The binder covers a patch of helices and loops on a glutathione S-transferase from Chloroflexota, where nonpolar side chains lie beside acidic glutamates. It is a nanobody, and it meets this surface with both its framework and its CDR loops. Every gain, loss or lack of effect described here is estimated by computation rather than measured, as are the structures.

Target: MEPHAAPRQFIYHLLPQADWDRARATGIYAPAALAGDGFIHCSTIAQLAGVAERYFAGRADVVILRIDPARLTAPVRYEPSEPGQVFPHLYGALELEAVTESRRLDFDSDGRTLLPAQWRPREKG

Starting nanobody: QVQLVESGGGSVQAGGSLRLSCAASGSLSILYRFGWYRQAPGKQRELVAAISKEVLTYYADFVKGRFTISRDNAKNTVYLQMNSLKPEDTAVYYCKAVLVLKKDLIRVNLYWGQGTQVTVSS

Predicted structure:
């Protein structure tokens, strides 16, 4: 990735509050999916609402992490994991110093994901 | 400023043991965590083990009970006891300190040691 000069983008991860609390104790997040799949599933900002609504709808115990890939030791690979989409996969434990922000996952009355305005992507050009 | 000095690297035969040390000095007035990382030639640096200020530990799956991270708070020193060493453990091992300027993760300072070579021959 070093020859690629494109600006780094934040990546996002959704996890249960209890798992976040445990990770904060050690400073390292290594879910069962890392052992099983070999990577942690992450999302771009554009993918985040869809993932939240598909997999976490109605849950009150979920945290969204905003992750700066430049602070990660393990590599991030953009790979297919659903038809027609590539997702960022983190191939190693998440060091919590790479987490720039954490927020509770909330939904509006229509079931749509409520995200901070400053997380919304700027329109391309 | 924080300085980290690793020691204890060297060469051993497979099945052998080494004990790495990482002595921290400087301004350690904020909450922090230590970690051991390794990098083999041509490979990405990878987390091996971490230990919090409260002495809670994390180990990567490849460790499989062979390594133990510990700390001596009086000496500001972190150790990695490496047992049952395998040739695939050959790497430069680095110590990392994470200092959090607030009790959130927004403002951090990261410090790395210069590394110590571990070579495990078959």
């Amino acid at each position: 990735m070093e020859p690629h000069a494109a600006p780094r983008q934040f990546i996002y991860h959704l996890l249960p509050q209890a798992d976040w609390d445990r990770a904060r104790a050690t400073g390292i997040y290594a879910p069962a999916a890392l052992a099983g799949d070999g990577f942690i599933h992450c999302s771009t900002i554009a993918q985040l609402a869809g993932v939240a609504e598909r997999y976490f709808a109605g849950r009150a115990d979920v945290v969204i992490l905003r992750i700066d890939p430049a602070r990660l030791t393990a590599p991030v690979r953009y790979e297919p994991s659903e038809p027609g989409q590539v997702f960022p996969h983190l191939y190693g434990a998440l060091e919590l110093e790479a987490v720039t922000e954490s927020r509770r996952l909330d939904f509006d009355s229509d079931g749509r994901t409520l995200l901070p305005a400053q997380w919304r992507p700027r329109e391309k050009g | 400023q924080v300085q980290l000095v690793e020691s204890g690297g060297g060469s051993v035969q497979a099945g052998g043991s080494l004990r790495l040390s990482c002595a921290a000095s400087g301004s350690l007035s904020i909450l922090y965590r230590f970690g051991w990382y390794r990098q083999a030639p041509g490979k990405q640096r990878e987390l091996v083990a971490a230990i919090s200020k409260e002495v809670l530990t994390y180990y990567a799956d490849f460790v499989k009970g062979r390594f133990t991270i510990s700390r001596d708070n009086a000496k500001n020193t972190v150790y990695l006891q490496m047992n049952s060493l395998k040739p695939e453990d050959t790497a430069v091992y680095y110590c990392k300190a994470v200092l959090v300027l607030k009790k959130d993760l927004i403002r951090v300072n990261l410090y790395w040691g210069q590394g110590t070579q571990v070579t495990v021959s078959s």

Numbering runs sequentially along each chain and follows no antibody scheme.

## Mutant 1

Y58F/K102L/D104E/L110F is predicted to boost binding and becomes the best design so far. In CDR3, Phe110 keeps the leucine's contact with target Glu97 and also reaches target Arg71, which now hydrogen-bonds to the backbone of binder Val108. In CDR2, Phe58 rests on target Ile28 and Ala30 as tyrosine did, while positions 102 and 104 remain without lasting contacts. The ring at 110 plausibly helps, but its effect is not isolated.

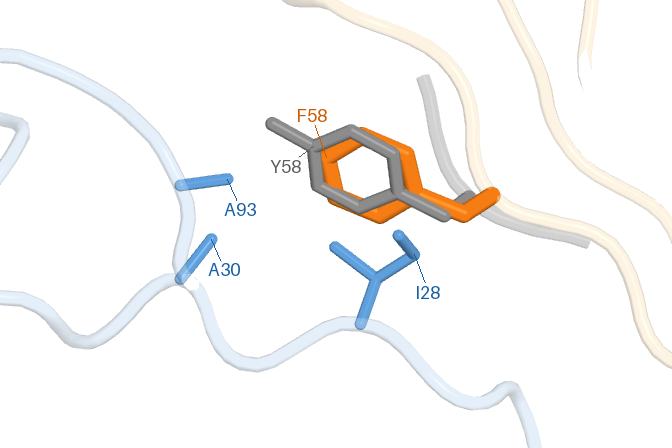
Y58F beside target Ile28, Ala30 and Ala93, with the old side chain gray, the new one orange and target residues blue. Here and below, any dashes link polar atoms that lie close in one sampled model; the text follows the consensus of the predictions, so the two can differ.

## Mutant 2

L56F, in CDR2, is expected to reduce affinity and is dropped. Either side chain touches target Ala25, but binder Arg33 and Ala50 lose contact with target Ile28, and the hydrogen bond to target Arg71 disappears. The bulkier ring may shift the nanobody's seating.

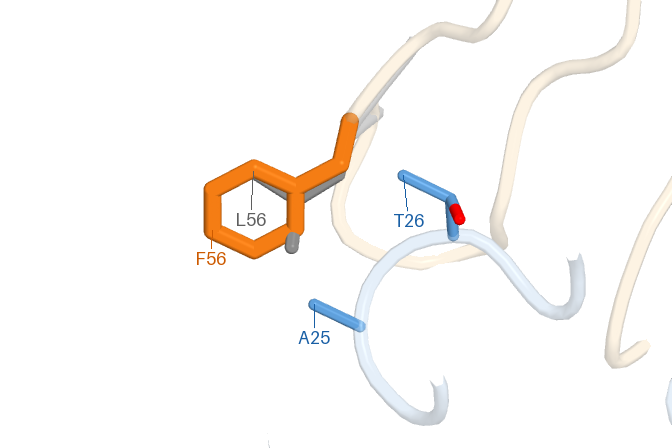
L56F beside target Ala25 and Thr26.

## Mutant 3

The CDR3 change N109K is predicted to diminish binding sharply, so asparagine stays. Asn109 only grazes target Arg71, and the mutant cannot be placed reliably on the target. Repulsion between lysine and arginine is a possible cause.

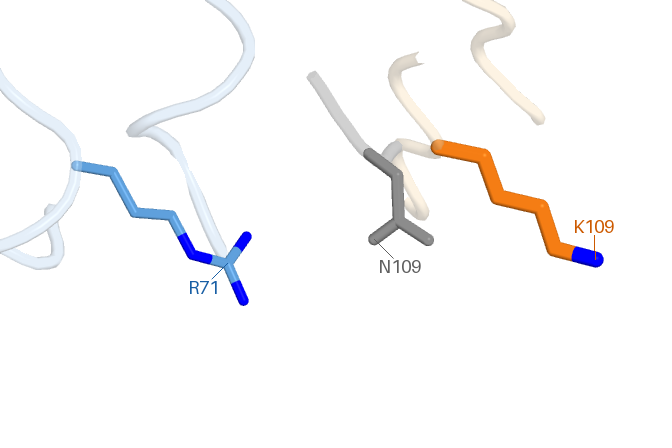
N109K near target Arg71.

## Mutant 4

V108G is expected to enhance affinity and is carried forward. Glycine gives up the valine's packing against target Glu97 but retains the backbone hydrogen bond to target Arg71. Binder Arg33 also loses touch with target Ile28. These contacts do not explain the gain, though glycine may let CDR3 bend with less strain.

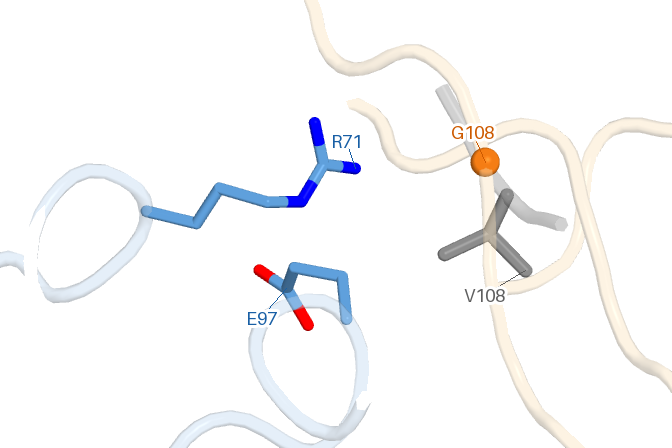
V108G with target Arg71 and Glu97.

## Mutant 5

Predicted binding diminishes with E104L/I106K/G108W/F110L, which is set aside. Trp108 lies against target Glu97 but lacks the glycine's backbone bond to target Arg71, and Leu110 no longer reaches that arginine. Position 104 still has no stable partner, and 106 remains marginal. Releasing Arg71 may account for the decline.

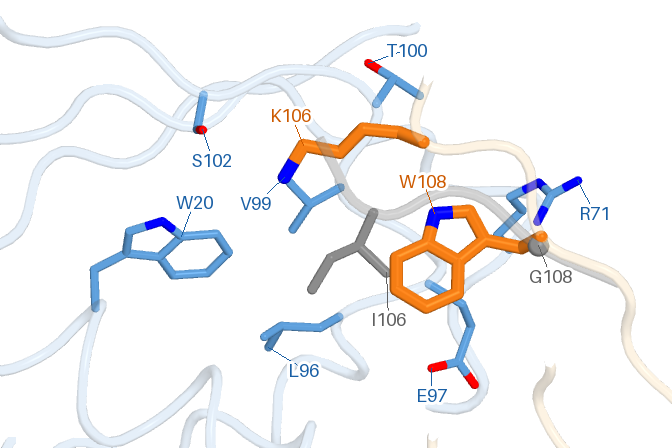
I106K/G108W among target residues including Arg71, Glu97, Val99 and Thr100.

## Mutant 6

V100L leaves expected affinity about the same, and the best design so far stands. Neither side chain at this CDR3 position holds a steady contact with the target. Binder Arg107 comes near the similarly charged target Arg71, with no evident net cost.

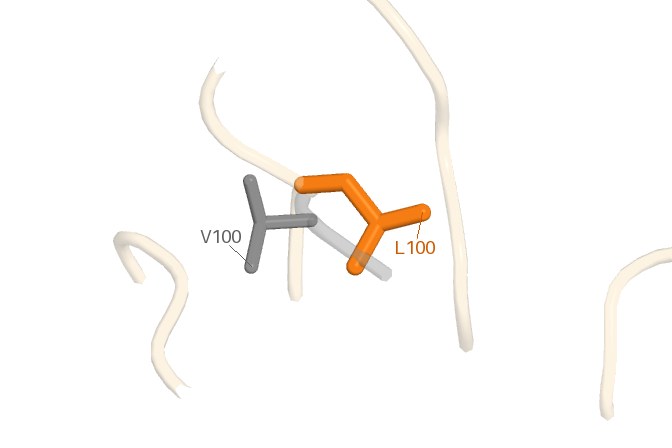
V100L, with no target residue near enough to draw.

## Mutant 7

L56N/L105I is predicted to boost binding, and both changes are kept. Asn56 preserves the leucine's contact with target Ala25 and adds a hydrogen bond to its backbone, which a hydrocarbon side chain cannot do. Ile105 settles against target Leu96, whereas Leu105 only skimmed the nearby surface.

Binder Ile106 now meets target Trp20, and binder Arg33 and Arg107 hydrogen-bond to the target backbone at Gly27 and Val99, respectively. The benefit may therefore be spread across the CDRs.

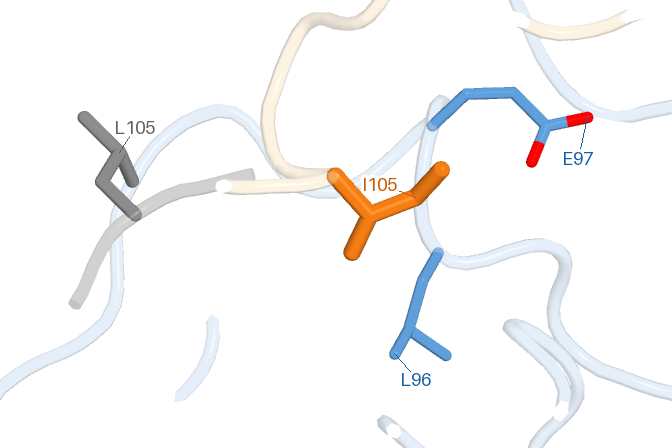
L105I near target Leu96 and Glu97, with the old binder laid onto the new pose.

## Mutant 8

In CDR1, R33N has little effect on predicted binding and is not adopted. Arg33 forms a salt bridge with target Glu97 and a hydrogen bond to target Gly27, while the shorter asparagine only brushes target Thr26 and Gly27. Binder Tyr32 loses its bond to target Arg24, and binder Ser52 gains contact with Thr26. The salt bridge appears dispensable, perhaps because pairing charges also costs them hydration.

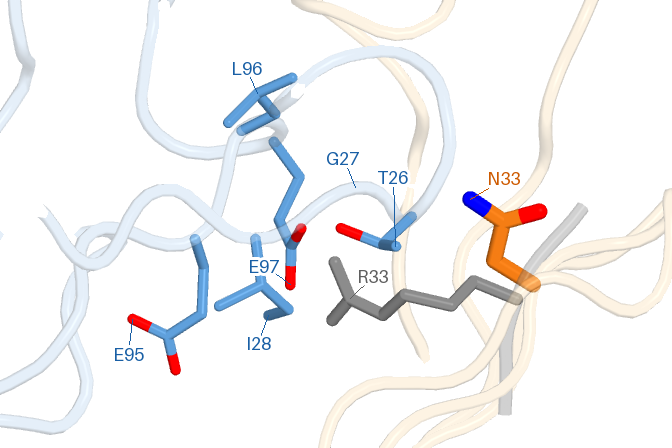
R33N with target residues including Thr26, Gly27 and Glu97.

## Mutant 9

Expected affinity holds steady with T57S, and threonine is retained. Both residues make only glancing contact with target Thr26, so the methyl group at this CDR2 position seems to matter little.

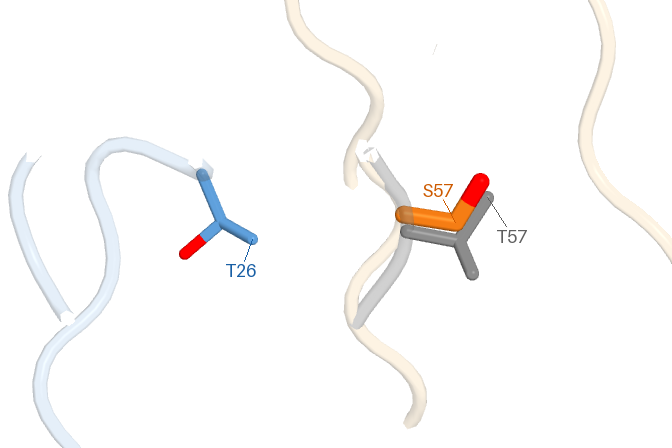
T57S beside target Thr26.

## Mutant 10

Y32W/N56D/F110T is expected to reduce affinity and is discarded. Trp32 lacks the tyrosine's hydrogen bonds to the target backbone at Arg24 and Gly27. Asp56 touches target Ala25 and Thr26 but, unlike asparagine, cannot donate a side-chain hydrogen bond. Thr110 falls short of target Arg71. Binder Ile106 also leaves target Trp20, and binder Arg33 and Arg107 lose their bonds to the target backbone. Any of these losses could contribute.

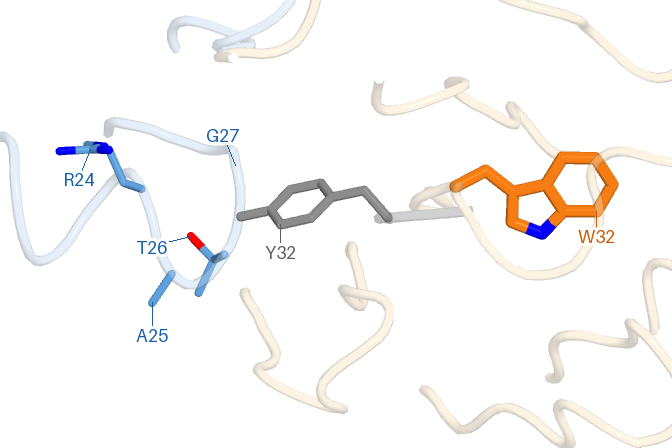
Y32W beside target Arg24 through Gly27.

## Mutant 11

R33N/V100L/K103G is predicted to boost binding, making it the best design so far. Asn33 again gives up the salt bridge. Positions 100 and 103, previously unengaged, now join the interface: Leu100 lies on target Leu96 and Glu97, and the Gly103 backbone hydrogen-bonds to target Ser102.

Binder Glu104 pairs backbone to backbone with that serine, while binder Leu102 and Ser52 meet target Arg24 and Thr26, respectively. In exchange, binder Tyr32, Ile105 and Arg107 lose contacts. Since R33N and V100L are each neutral alone, the gain probably needs Gly103 or the combination, perhaps because a more flexible CDR3 can follow the target strand.

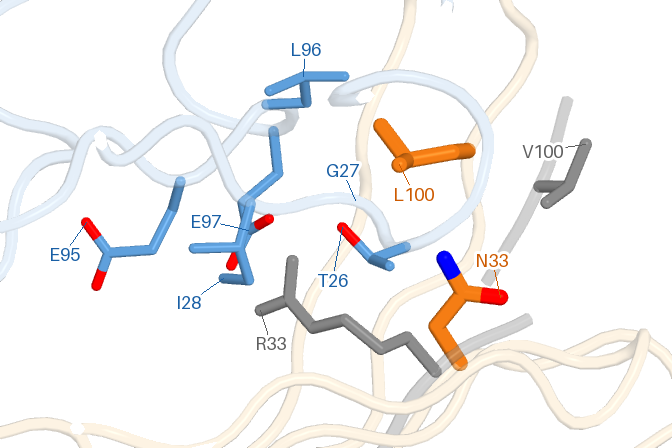
R33N/V100L with target residues including Thr26, Gly27, Leu96 and Glu97.

## Mutant 12

I106V makes no clear difference to predicted binding, so isoleucine stays. Valine loses target Trp20 and gains target Glu101, while keeping the packing against target Val99 and Thr100 and the backbone bond to the latter. Binder Leu102 also reaches target Leu96. Both side chains are beta-branched, which may suit pairing with a strand.

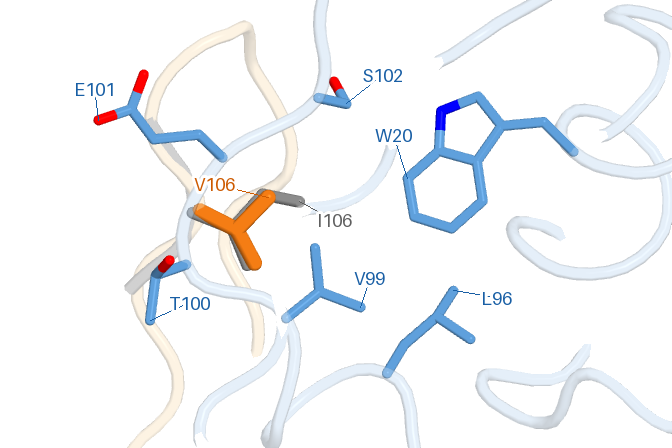
I106V among target residues including Trp20, Val99, Thr100 and Glu101.

## Mutant 13

With N56T, expected affinity is essentially unchanged, and the change is not kept. Threonine still sits against target Ala25 and Thr26 but lacks the hydrogen bond to the Ala25 backbone. That bond thus seems optional when a compact polar residue fills the position.

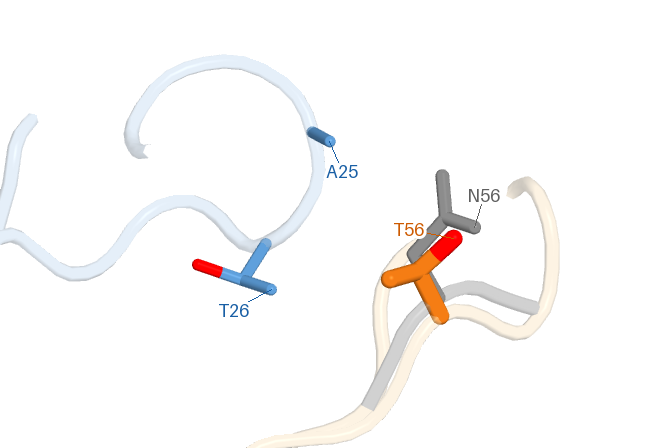
N56T beside target Ala25 and Thr26.

## Mutant 14

S52L/N56D/L102V/G103A is predicted to diminish binding greatly and is dropped. No dependable bound structure emerges. In the parent, Ser52 and Asn56 hydrogen-bond to the backbone of target Ala25, Leu102 touches target Arg24, and Gly103 bonds to target Ser102. Removing donors from CDR2 or stiffening CDR3 could be responsible.

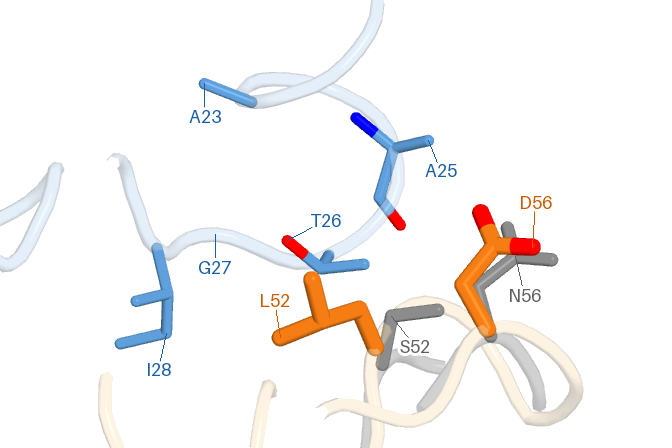
S52L/N56D near target Ala25, Thr26 and their neighbors, with the mutant laid onto the earlier design's pose.

## Mutant 15

Expected affinity falls steeply with F58L/V98P/L100Q/G103D, which is not retained. Its placement is uncertain, so only the old contacts offer clues. Phe58 covers target Ile28 and Ala30, Val98 and Leu100 lie against target Glu97, and Gly103 bonds to target Ser102. Proline may distort CDR3, and aspartate adds negative charge near an acidic surface, but the causes cannot be separated.

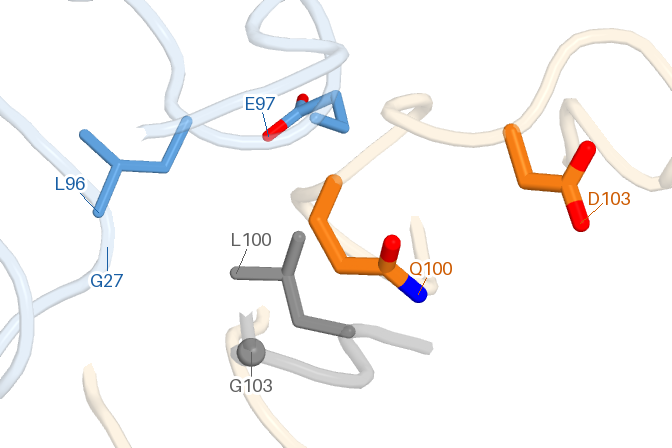
L100Q/G103D with target Gly27, Leu96 and Glu97, the mutant overlaid on the earlier design's pose.

## Mutant 16

N56Y/L100V is expected to reduce affinity markedly and is set aside. Tyr56 touches target Ala25 and Thr26 without the asparagine's hydrogen bond, and Val100 no longer reaches target Leu96 and Glu97. CDR3 loses its bonds to target Ser102, and binder Leu102 leaves target Arg24. A new salt bridge from binder Glu104 to that arginine and fresh packing by binder Ile105 do not compensate. Leu100 may brace the loop, although a ring at 56 is also unfavorable in mutant 2.

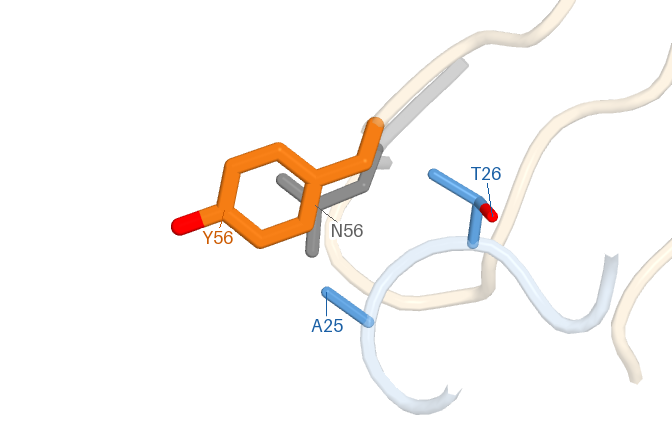
N56Y beside target Ala25 and Thr26.

## Mutant 17

K96V/E104V/G108S is predicted to diminish binding severely and is discarded. It yields no trustworthy complex. Valine cannot reproduce the salt bridges from binder Lys96 to target Glu95 and Glu97, a plausible major loss. The changes at 104 and 108 may also disturb their backbone bonds to target Ser102 and Arg71.

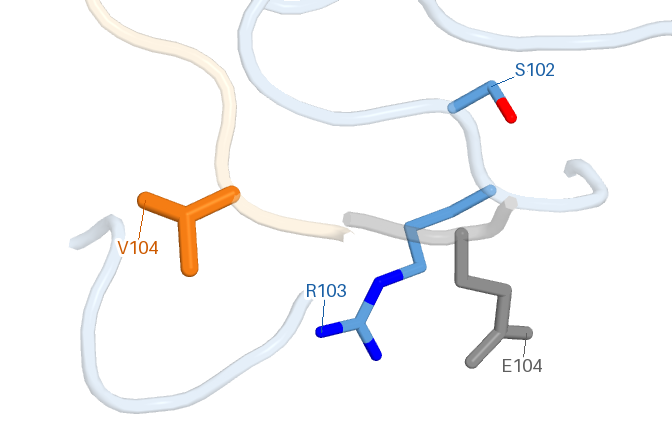
E104V near target Ser102 and Arg103, with the mutant laid onto the earlier design's pose.

## The resulting design

Mutant 11 is the best overall, with predicted binding far stronger than at the start. It carries R33N/L56N/Y58F/V100L/K102L/K103G/D104E/L105I/V108G/L110F.

Final nanobody: QVQLVESGGGSVQAGGSLRLSCAASGSLSILYNFGWYRQAPGKQRELVAAISKEVNTFYADFVKGRFTISRDNAKNTVYLQMNSLKPEDTAVYYCKAVLLLLGEIIRGNFYWGQGTQVTVSS

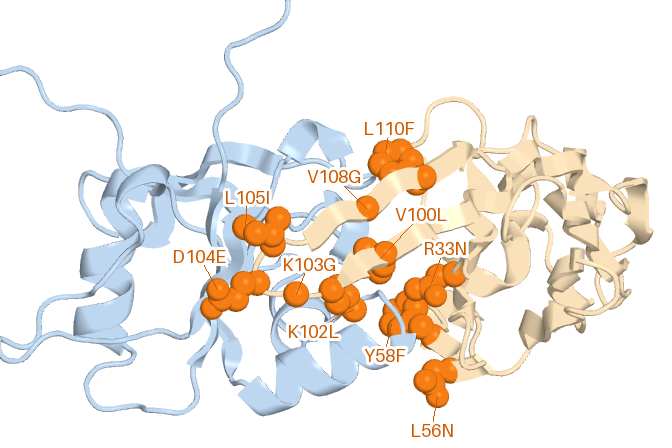
The final complex, with the target pale blue, the binder pale orange and side chains that differ from the start as orange spheres.

The predictions favor a binder that covers target Ile28 with nonpolar side chains, here Leu47, Ala50 and Phe58, and places compact, uncharged polar residues at 52 and 56 beside target Ala25 and Thr26. Framework Tyr37 and Arg45 rest on target Thr73, while binder Lys96 supplies a positive charge for target Glu95 and Glu97.

In CDR3, the favored pattern is leucine at 100 against target Leu96 and Glu97, isoleucine or valine at 106 along the target strand, and phenylalanine at 110 against target Arg71. Glycines at 103 and 108 appear to suit backbone hydrogen bonding. The predictions argue against an aromatic ring at 56 and lysine at 109. Less certainly, because these changes come in groups, they also disfavor aspartate at 56, smaller residues at 110 and the removal of Lys96.